Designing a minibinder against a putative restriction endonuclease domain

The target is a putative restriction endonuclease domain-containing protein from Chromatiaceae, and the sequence used may be just one domain of it.

Target sequence: MATALKDSFVSLEDYFALDTESANARWEWRNGDIVCMTGAQPEHNLCCANLVGELRARLRGSACRTFPSDQRLKVHAGSPYLYPDVSVACRPEFVTINGLRALTNPVLIVEVLSTSTAAHDRGTKFMQYQTIPTLTDYLLVDSNEVAVLHFSKQGGREEGAVWTPRLHEAPTEATRTGLLEDPPDAIKTAVDLPNLGISLPLAEIYLDTALPGAELG

Starting design, a 65-residue minibinder: SNPIFQIKRYLLRLRVYANAGELADAEYEALAEAFVNLDFGDDAAVERLRREAGRAVREVERRRR

This is the structural model for those sequences.
Amino acid sequence: MATALKDSFVSLEDYFALDTESANARWEWRNGDIVCMTGAQPEHNLCCANLVGELRARLRGSACRTFPSDQRLKVHAGSPYLYPDVSVACRPEFVTINGLRALTNPVLIVEVLSTSTAAHDRGTKFMQYQTIPTLTDYLLVDSNEVAVLHFSKQGGREEGAVWTPRLHEAPTEATRTGLLEDPPDAIKTAVDLPNLGISLPLAEIYLDTALPGAELG
Amino acid sequence: SNPIFQIKRYLLRLRVYANAGELADAEYEALAEAFVNLDFGDDAAVERLRREAGRAVREVERRRR
Repeated sequence: MATALKDSFVSLEDYFALDTESANARWEWRNGDIVCMTGAQPEHNLCCANLVGELRARLRGSACRTFPSDQRLKVHAGSPYLYPDVSVACRPEFVTINGLRALTNPVLIVEVLSTSTAAHDRGTKFMQYQTIPTLTDYLLVDSNEVAVLHFSKQGGREEGAVWTPRLHEAPTEATRTGLLEDPPDAIKTAVDLPNLGISLPLAEIYLDTALPGAELG
Repeated sequence: SNPIFQIKRYLLRLRVYANAGELADAEYEALAEAFVNLDFGDDAAVERLRREAGRAVREVERRRR
């Protein structure tokens, strides 16, 4: 027998005690319900800020707009609303649900990974994002090392979506010496987003993070 | 290091070995396809593929000695 959520009330006083004493987490209180808001490290926040800024600057004058983590997405009927770290939509479209406008047509979604974020949360989100017809590019940005995984959707001639992964990272001794024969973009210092007509240098994504290799991009 | 990224690093090495004839193309292609279809939210599946790809790398490198 499941306990009804409306019977599980947390007082505001108990919420403040929890949030005040939490070392690595923030909590949000909403009418007796609490939600864990994982605190982000500076490297994560810098990557998010850099991504928003670089995308906005490079997309200036186009039909495409960049949204930060507070922008809700509506994936499809029957799914929860999601909040990626960064999203981009061209001629953005929204639906109003419960007083908030949820974005419906992203072309790019970016998630910035931290050590405190479980992999399954990000993977579950990506599978849900894949159902968005307009989405063509998805980035996983590691905030603990200079590394970006770029998933790009293969052409519109194929039945069913096929996503191709490409790794971008700071050069290592093995990549500099040619031990790896992966395409040149495996050692490329920029993420190409041809559907948006732009390229994102790793040096700009990781600016000011002080991570090893951030200045090589 | 994030295990999703580690799987891709293993796959890059395995691609080099397959191109050199030191790993069957079909074995590389099976692992690459498994990664593209991987549920990144399934921690057990991610760890299983990471170990499988890592074992394949170590097996090839052992044979090269």

The binder lays its first helix across the target's strands, with Phe5, Lys8 and Leu12 against a largely nonpolar surface and Arg9 and Arg15 paired with acidic residues. Phe35 and Val36, on the second helix, meet target Pro165, while Asp39, Phe40 and Asp43 reach a target helix running past His120, Phe126 and Met127. All structures and binding effects here are model predictions, and experiments might show something different. Each candidate is built on and compared with the parent, the best design so far.

1. Binder Arg13, in the first helix, only grazes target Leu180. What does Arg13Met do? Prediction: Computed binding goes down sharply, and the model cannot place the binder reliably. So slight a contact does not explain the loss. The parent keeps Arg13.

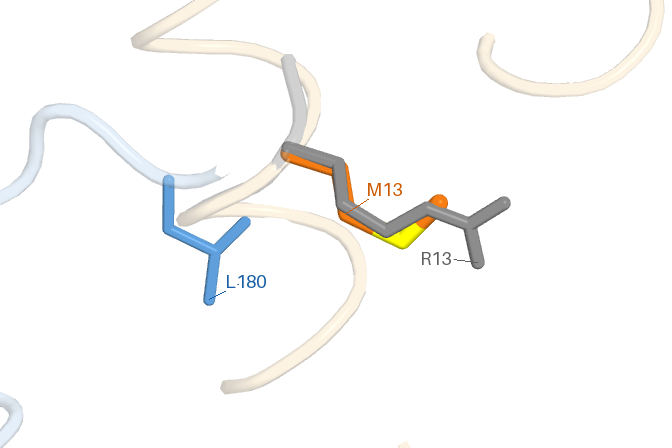
Arg13Met near target Leu180, laid onto the parent's pose, with the old side chain gray, the new one orange and target residues blue. Dashes in these pictures mark polar contacts in a single prediction; the text goes by what most predictions agree on, which may be fewer bonds.

2. Binder Phe35, in the second helix, rests on target Pro165. How does Phe35Glu fare? Prediction: It is predicted to impair binding greatly, leaving no dependable pose. A carboxylate is probably a poor partner for the nonpolar proline ring. Phe35 stays in the parent.

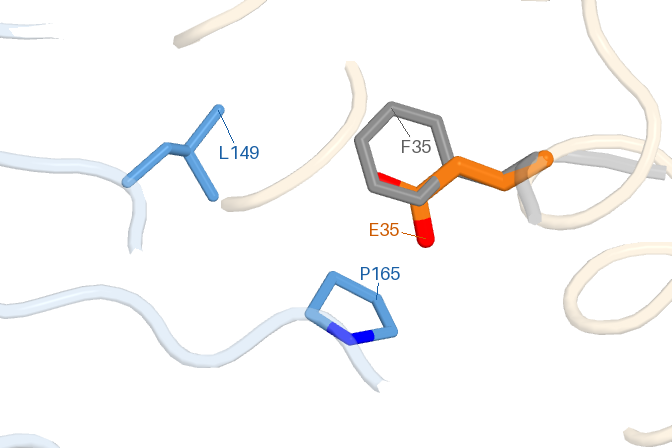
Phe35Glu on the parent's pose, with target Leu149 and Pro165.

3. Binder Phe5 sits against target Leu140, Asp142, Ala147, Val148, Leu149 and Leu167. What follows from Phe5Glu? Prediction: Computed binding falls steeply, with no clear placement of the binder. Glutamate would likely bury a charge in a mostly hydrophobic pocket, close to the like charge of Asp142. The substitution is dropped.

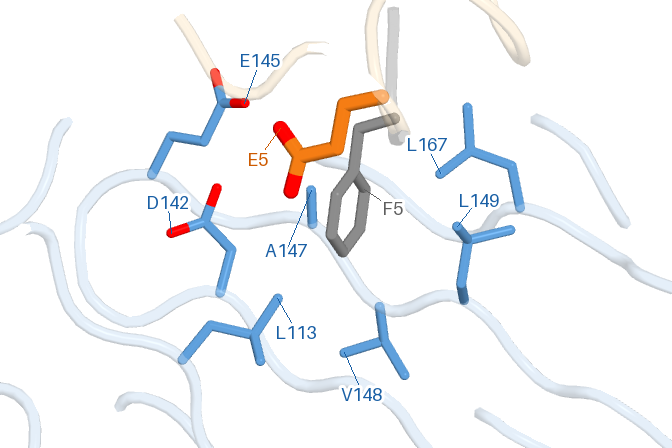
Phe5Glu on the parent's pose, among target residues including Asp142, Ala147, Leu149 and Leu167.

4. Binder Phe40, in a loop, lies against target Phe126 and Phe151. What is the effect of Phe40Asn? Prediction: Binding is predicted to be much weaker, and the pose becomes uncertain. The short, polar asparagine may give up the aromatic packing without supplying anything in its place. The parent is unchanged.

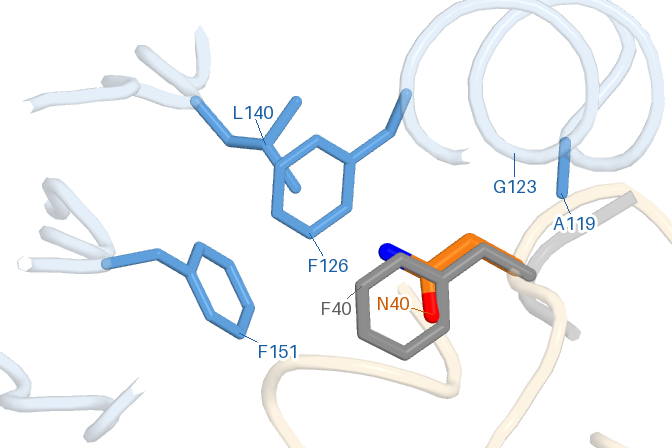
Phe40Asn on the parent's pose, near target Gly123, Phe126, Leu140 and Phe151.

5. Binder Leu12 contacts target Leu167, Phe40 contacts Phe126 and Phe151, and Asp43, in the third helix, contacts His120. What comes of Leu12Phe+Phe40Tyr+Asp43Glu? Prediction: The set is predicted to impair binding severely, and no trustworthy pose emerges. Each side chain grows, so crowding is plausible, but no single substitution can be blamed. None is kept.

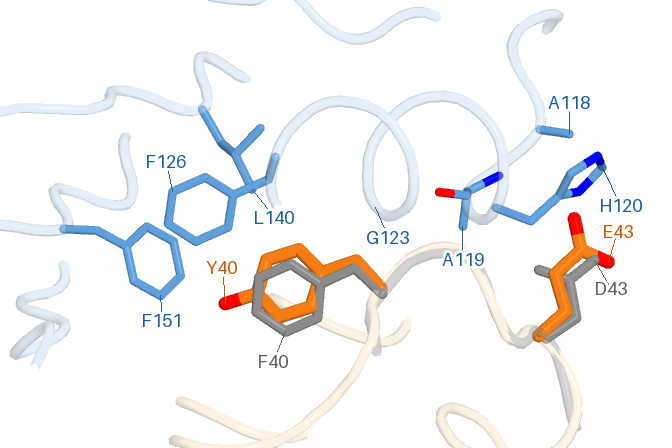
Phe40Tyr and Asp43Glu on the parent's pose, near target His120, Phe126 and Phe151.

6. Binder Lys8 lies on target Leu149 and Leu167 and hydrogen-bonds to the Pro165 backbone, Arg15 forms a salt bridge with Asp182, and Phe35 rests on Pro165. How does Lys8Ser+Arg15Lys+Phe35Leu compare? Prediction: Computed binding goes up greatly, and this candidate becomes the parent. Ser8 still meets both leucines without the hydrogen bond, Lys15 has no lasting target contact, and Leu35 reaches Phe151 as well as Pro165. Elsewhere, binder Arg9 gains Leu167, Ala32 gains Pro165, and the Val36 backbone hydrogen-bonds to Gln130. Smaller side chains may let the helices settle closer, though the credit belongs to the whole set.

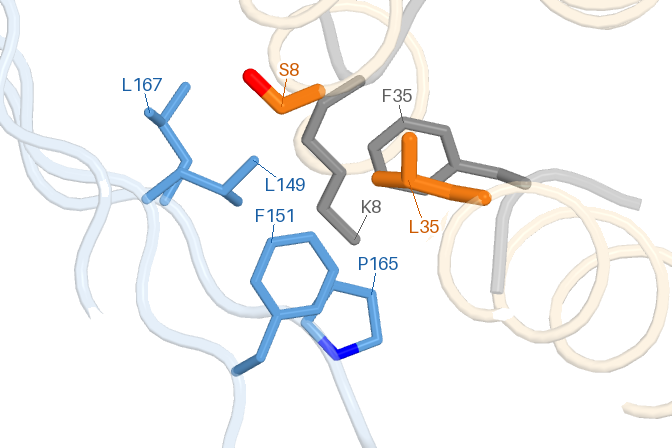
Lys8Ser and Phe35Leu with target Leu149, Phe151, Pro165 and Leu167.

7. Binder Phe40 now touches target Gly123, Phe126 and Phe151. What does Phe40Gln do? Prediction: Computed binding is essentially unchanged, so Phe40 is retained. Gln40 loses the aromatic contacts but lies against Gly123 and forms a backbone-to-backbone hydrogen bond with it, which may compensate. The contrast with asparagine could reflect glutamine's extra length or the different parent.

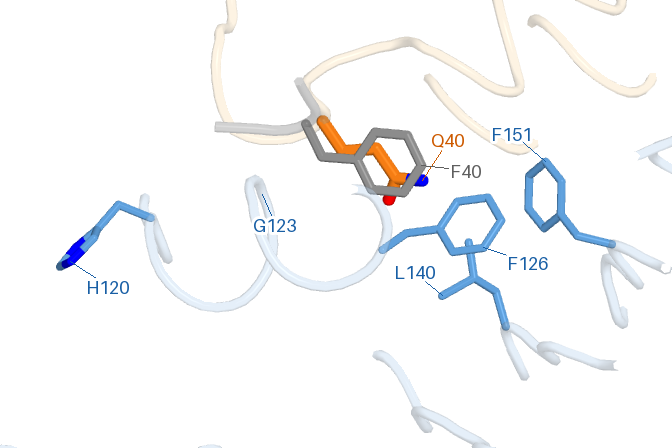
Phe40Gln with target His120, Gly123, Phe126, Leu140 and Phe151.

8. Binder Ala32, in the second helix, sits against target Pro165. What happens with Ala32Tyr? Prediction: A large drop in computed binding rules it out. Tyr32 lies on Leu180 instead and the binder shifts, parting Ser8 from Leu149 and Leu35 from Phe151, and breaking the Val36 hydrogen bond to Gln130. The ring seems too large for the space beside the proline.

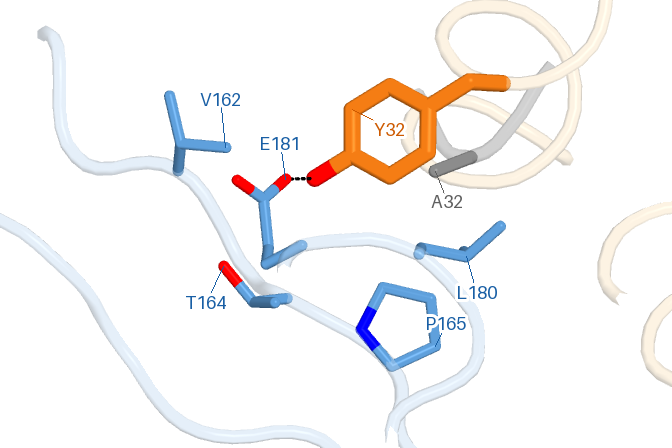
Ala32Tyr with target Val162, Thr164, Pro165, Leu180 and Glu181.

9. Binder Asn2 brushes target Leu113 and Ser116, Asn37 brushes Met127 and Gln130, and Asp39 lies against Met127. How does Asn2Gln+Asn37Tyr+Asp39Ser fare? Prediction: It is predicted to impair binding heavily and is discarded. Gln2 meets Leu113 and hydrogen-bonds to the Ser114 backbone, Tyr37 rests on Gln130, and binder Ile4 gains Leu149. However, Ser39 only skims Thr124 and Met127, and Phe40 loses Phe151. The looser fit of this loop may outweigh the gains, though the substitutions cannot be judged separately.

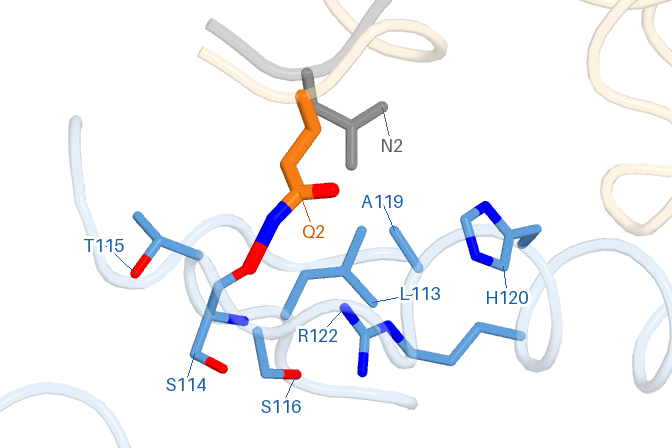
Asn2Gln near target Leu113, Ser114 and Ser116.

10. In the present parent, binder Leu12 only grazes target Leu167 and Glu169. What is the effect of Leu12Ser? Prediction: It is predicted to improve binding, and the candidate becomes the parent. Ser12 just brushes Leu167, so no new contact explains the gain. A small polar residue may suit this edge of the interface better than a hydrophobic one with little to cover.

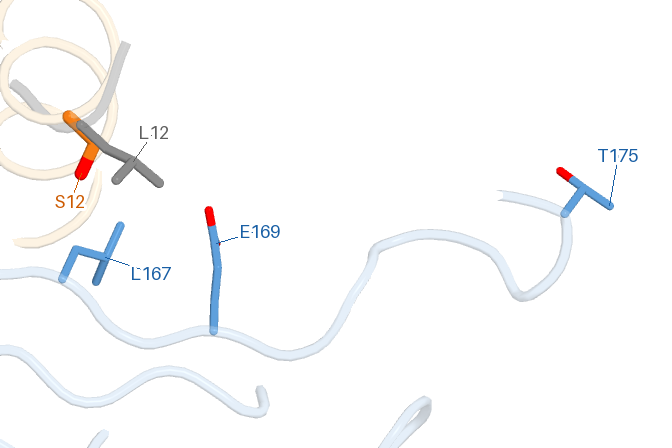
Leu12Ser with target Leu167, Glu169 and Thr175.

11. Binder Ser12 makes only that faint contact with target Leu167. What follows from Ser12Phe? Prediction: Computed binding goes down, and serine stays. Phe12 reaches Pro184, Asp185 and Ala186, but this added contact brings no net benefit. As with leucine, hydrophobic bulk appears less suitable here than serine.

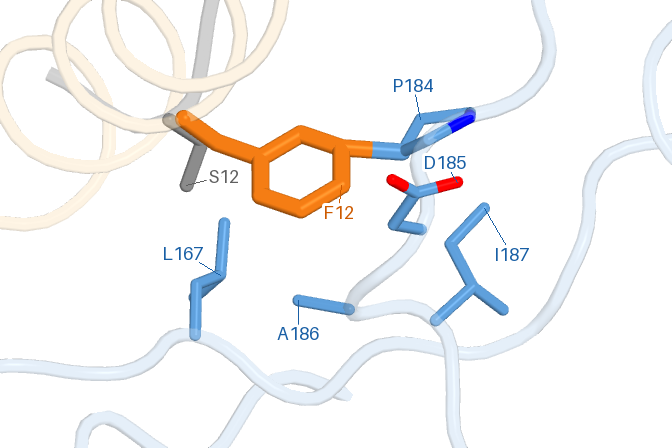
Ser12Phe with target Leu167, Pro184, Asp185, Ala186 and Ile187.

12. Binder Ser8 touches target Leu149 and Leu167, Ala32 touches Pro165, and Phe40 touches Gly123, Phe126, Leu140 and Phe151. What comes of Ser8Met+Ala32Phe+Phe40Tyr? Prediction: Computed binding drops a long way, so the parent stands. Met8 adds Pro165 and Arg166, Phe32 merely grazes Thr164 and Pro165, and Tyr40 loses Leu140. The binder moves, separating Arg9 from Leu167, Leu35 from Phe151 and Val36 from Gln130. The resemblance to Ala32Tyr suggests crowding at position 32, but any of the substitutions could contribute.

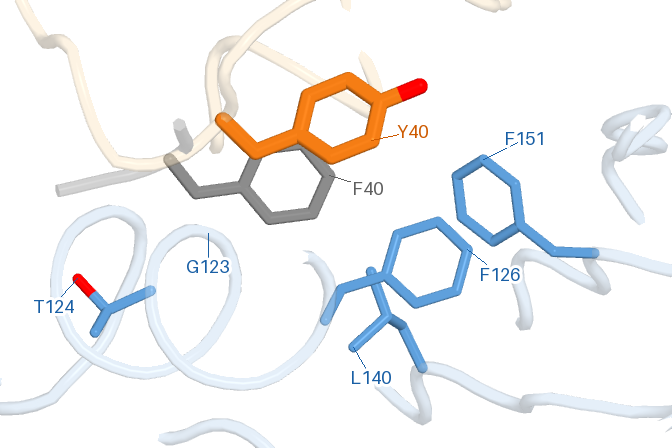
Phe40Tyr with target Gly123, Thr124, Phe126, Leu140 and Phe151.

13. Binder Phe5 fills its pocket on the strands, Ser8 meets target Leu149 and Leu167, and Val36 lies on Phe151 and Trp163 while its backbone hydrogen-bonds to Gln130. How does Phe5Tyr+Ser8Asp+Val36Gln compare? Prediction: The combination is predicted to impair binding greatly, yields no reliable pose and is set aside. Each substitution adds polarity against a nonpolar surface, a likely cost whose individual shares are unknown.

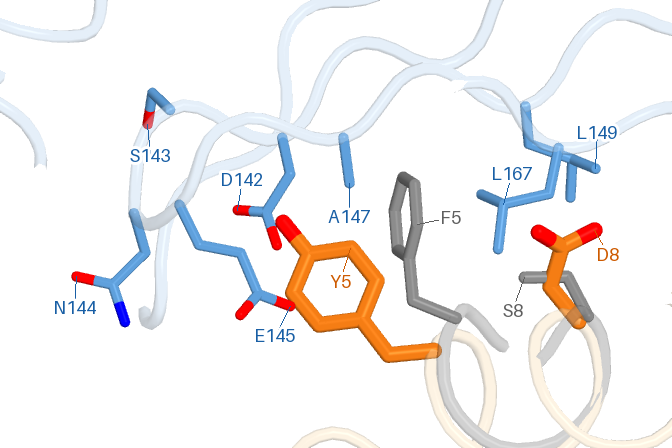
Phe5Tyr and Ser8Asp on the parent's pose, near target Asp142, Ala147, Leu149 and Leu167.

14. Binder Ile4 skims target Leu140 and Leu149, Arg9 forms salt bridges with Glu145 and Glu169 and lies on Leu167, and Ser12 brushes Leu167. What does Ile4Val+Arg9Phe+Ser12Thr do? Prediction: Computed binding is far lower, with no settled pose, and the parent is retained. Removing the charge that pairs with the glutamates is the likeliest cause, although Arg9Phe is not tested alone.

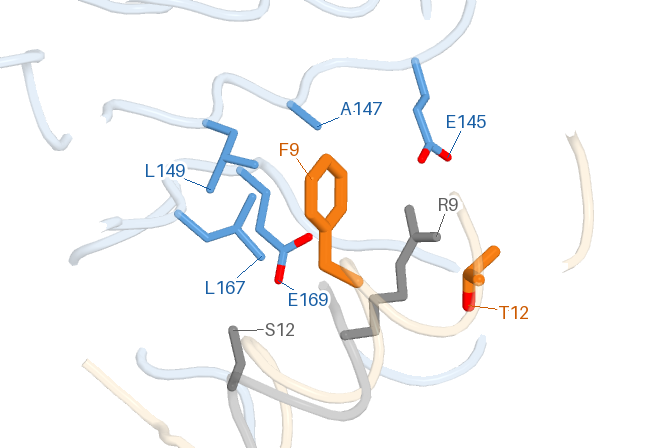
Arg9Phe and Ser12Thr with target Glu145, Ala147, Leu149, Leu167 and Glu169.

15. Binder Ser8 sits against target Leu149 and Leu167. What happens with Ser8Tyr? Prediction: Computed binding goes down markedly, so Ser8 remains. Tyr8 lies on Leu149 and Pro165, and the pose shifts. Binder Ser1 gains a hydrogen bond to Glu145, but Ala32 loses Pro165 and Leu35 loses both Phe151 and Pro165. The ring probably takes up room that the second helix needs.

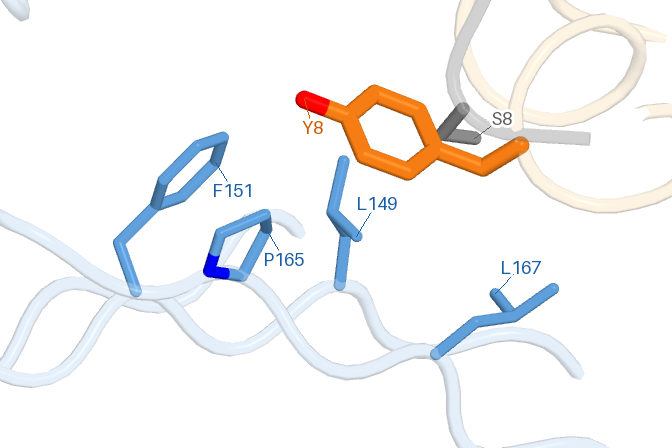
Ser8Tyr with target Leu149, Phe151, Pro165 and Leu167.

The best design is candidate 10, which carries Lys8Ser+Leu12Ser+Arg15Lys+Phe35Leu. It is predicted to bind much better than the starting design, and its interface is modelled with confidence.

Final sequence: SNPIFQISRYLSRLKVYANAGELADAEYEALAEALVNLDFGDDAAVERLRREAGRAVREVERRRR

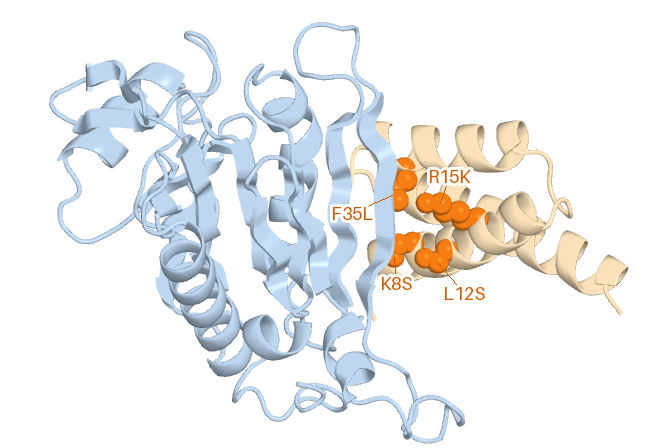
The final complex, with the target pale blue, the binder pale orange and side chains that differ from the start as orange spheres.

Against this target, the predictions favor a close, largely hydrophobic fit. On the binder's first helix, they favor phenylalanine at position 5, in the pocket around target Leu140, Ala147, Leu149 and Leu167, and arginine at position 9, paired with Glu145 and Glu169. Small serines suit positions 8 and 12, and Arg13 is best kept, for reasons the contacts leave unclear. The starting salt bridge to target Asp182 appears dispensable.

On the second helix, the favored arrangement has a small alanine at position 32 and a nonpolar leucine at 35 against target Pro165, with Val36 on Phe151 and Trp163. In the loop, binder Asp39 rests on target Met127 and Phe40 on Phe126 and Phe151, although glutamine at 40 is predicted to do about as well.

The predictions argue against negative charge at binder positions 5 and 35, asparagine at 40, and aromatic bulk at 8, 12 and 32. At 8 and 32 especially, a large ring makes new contacts at the apparent expense of the fit around it.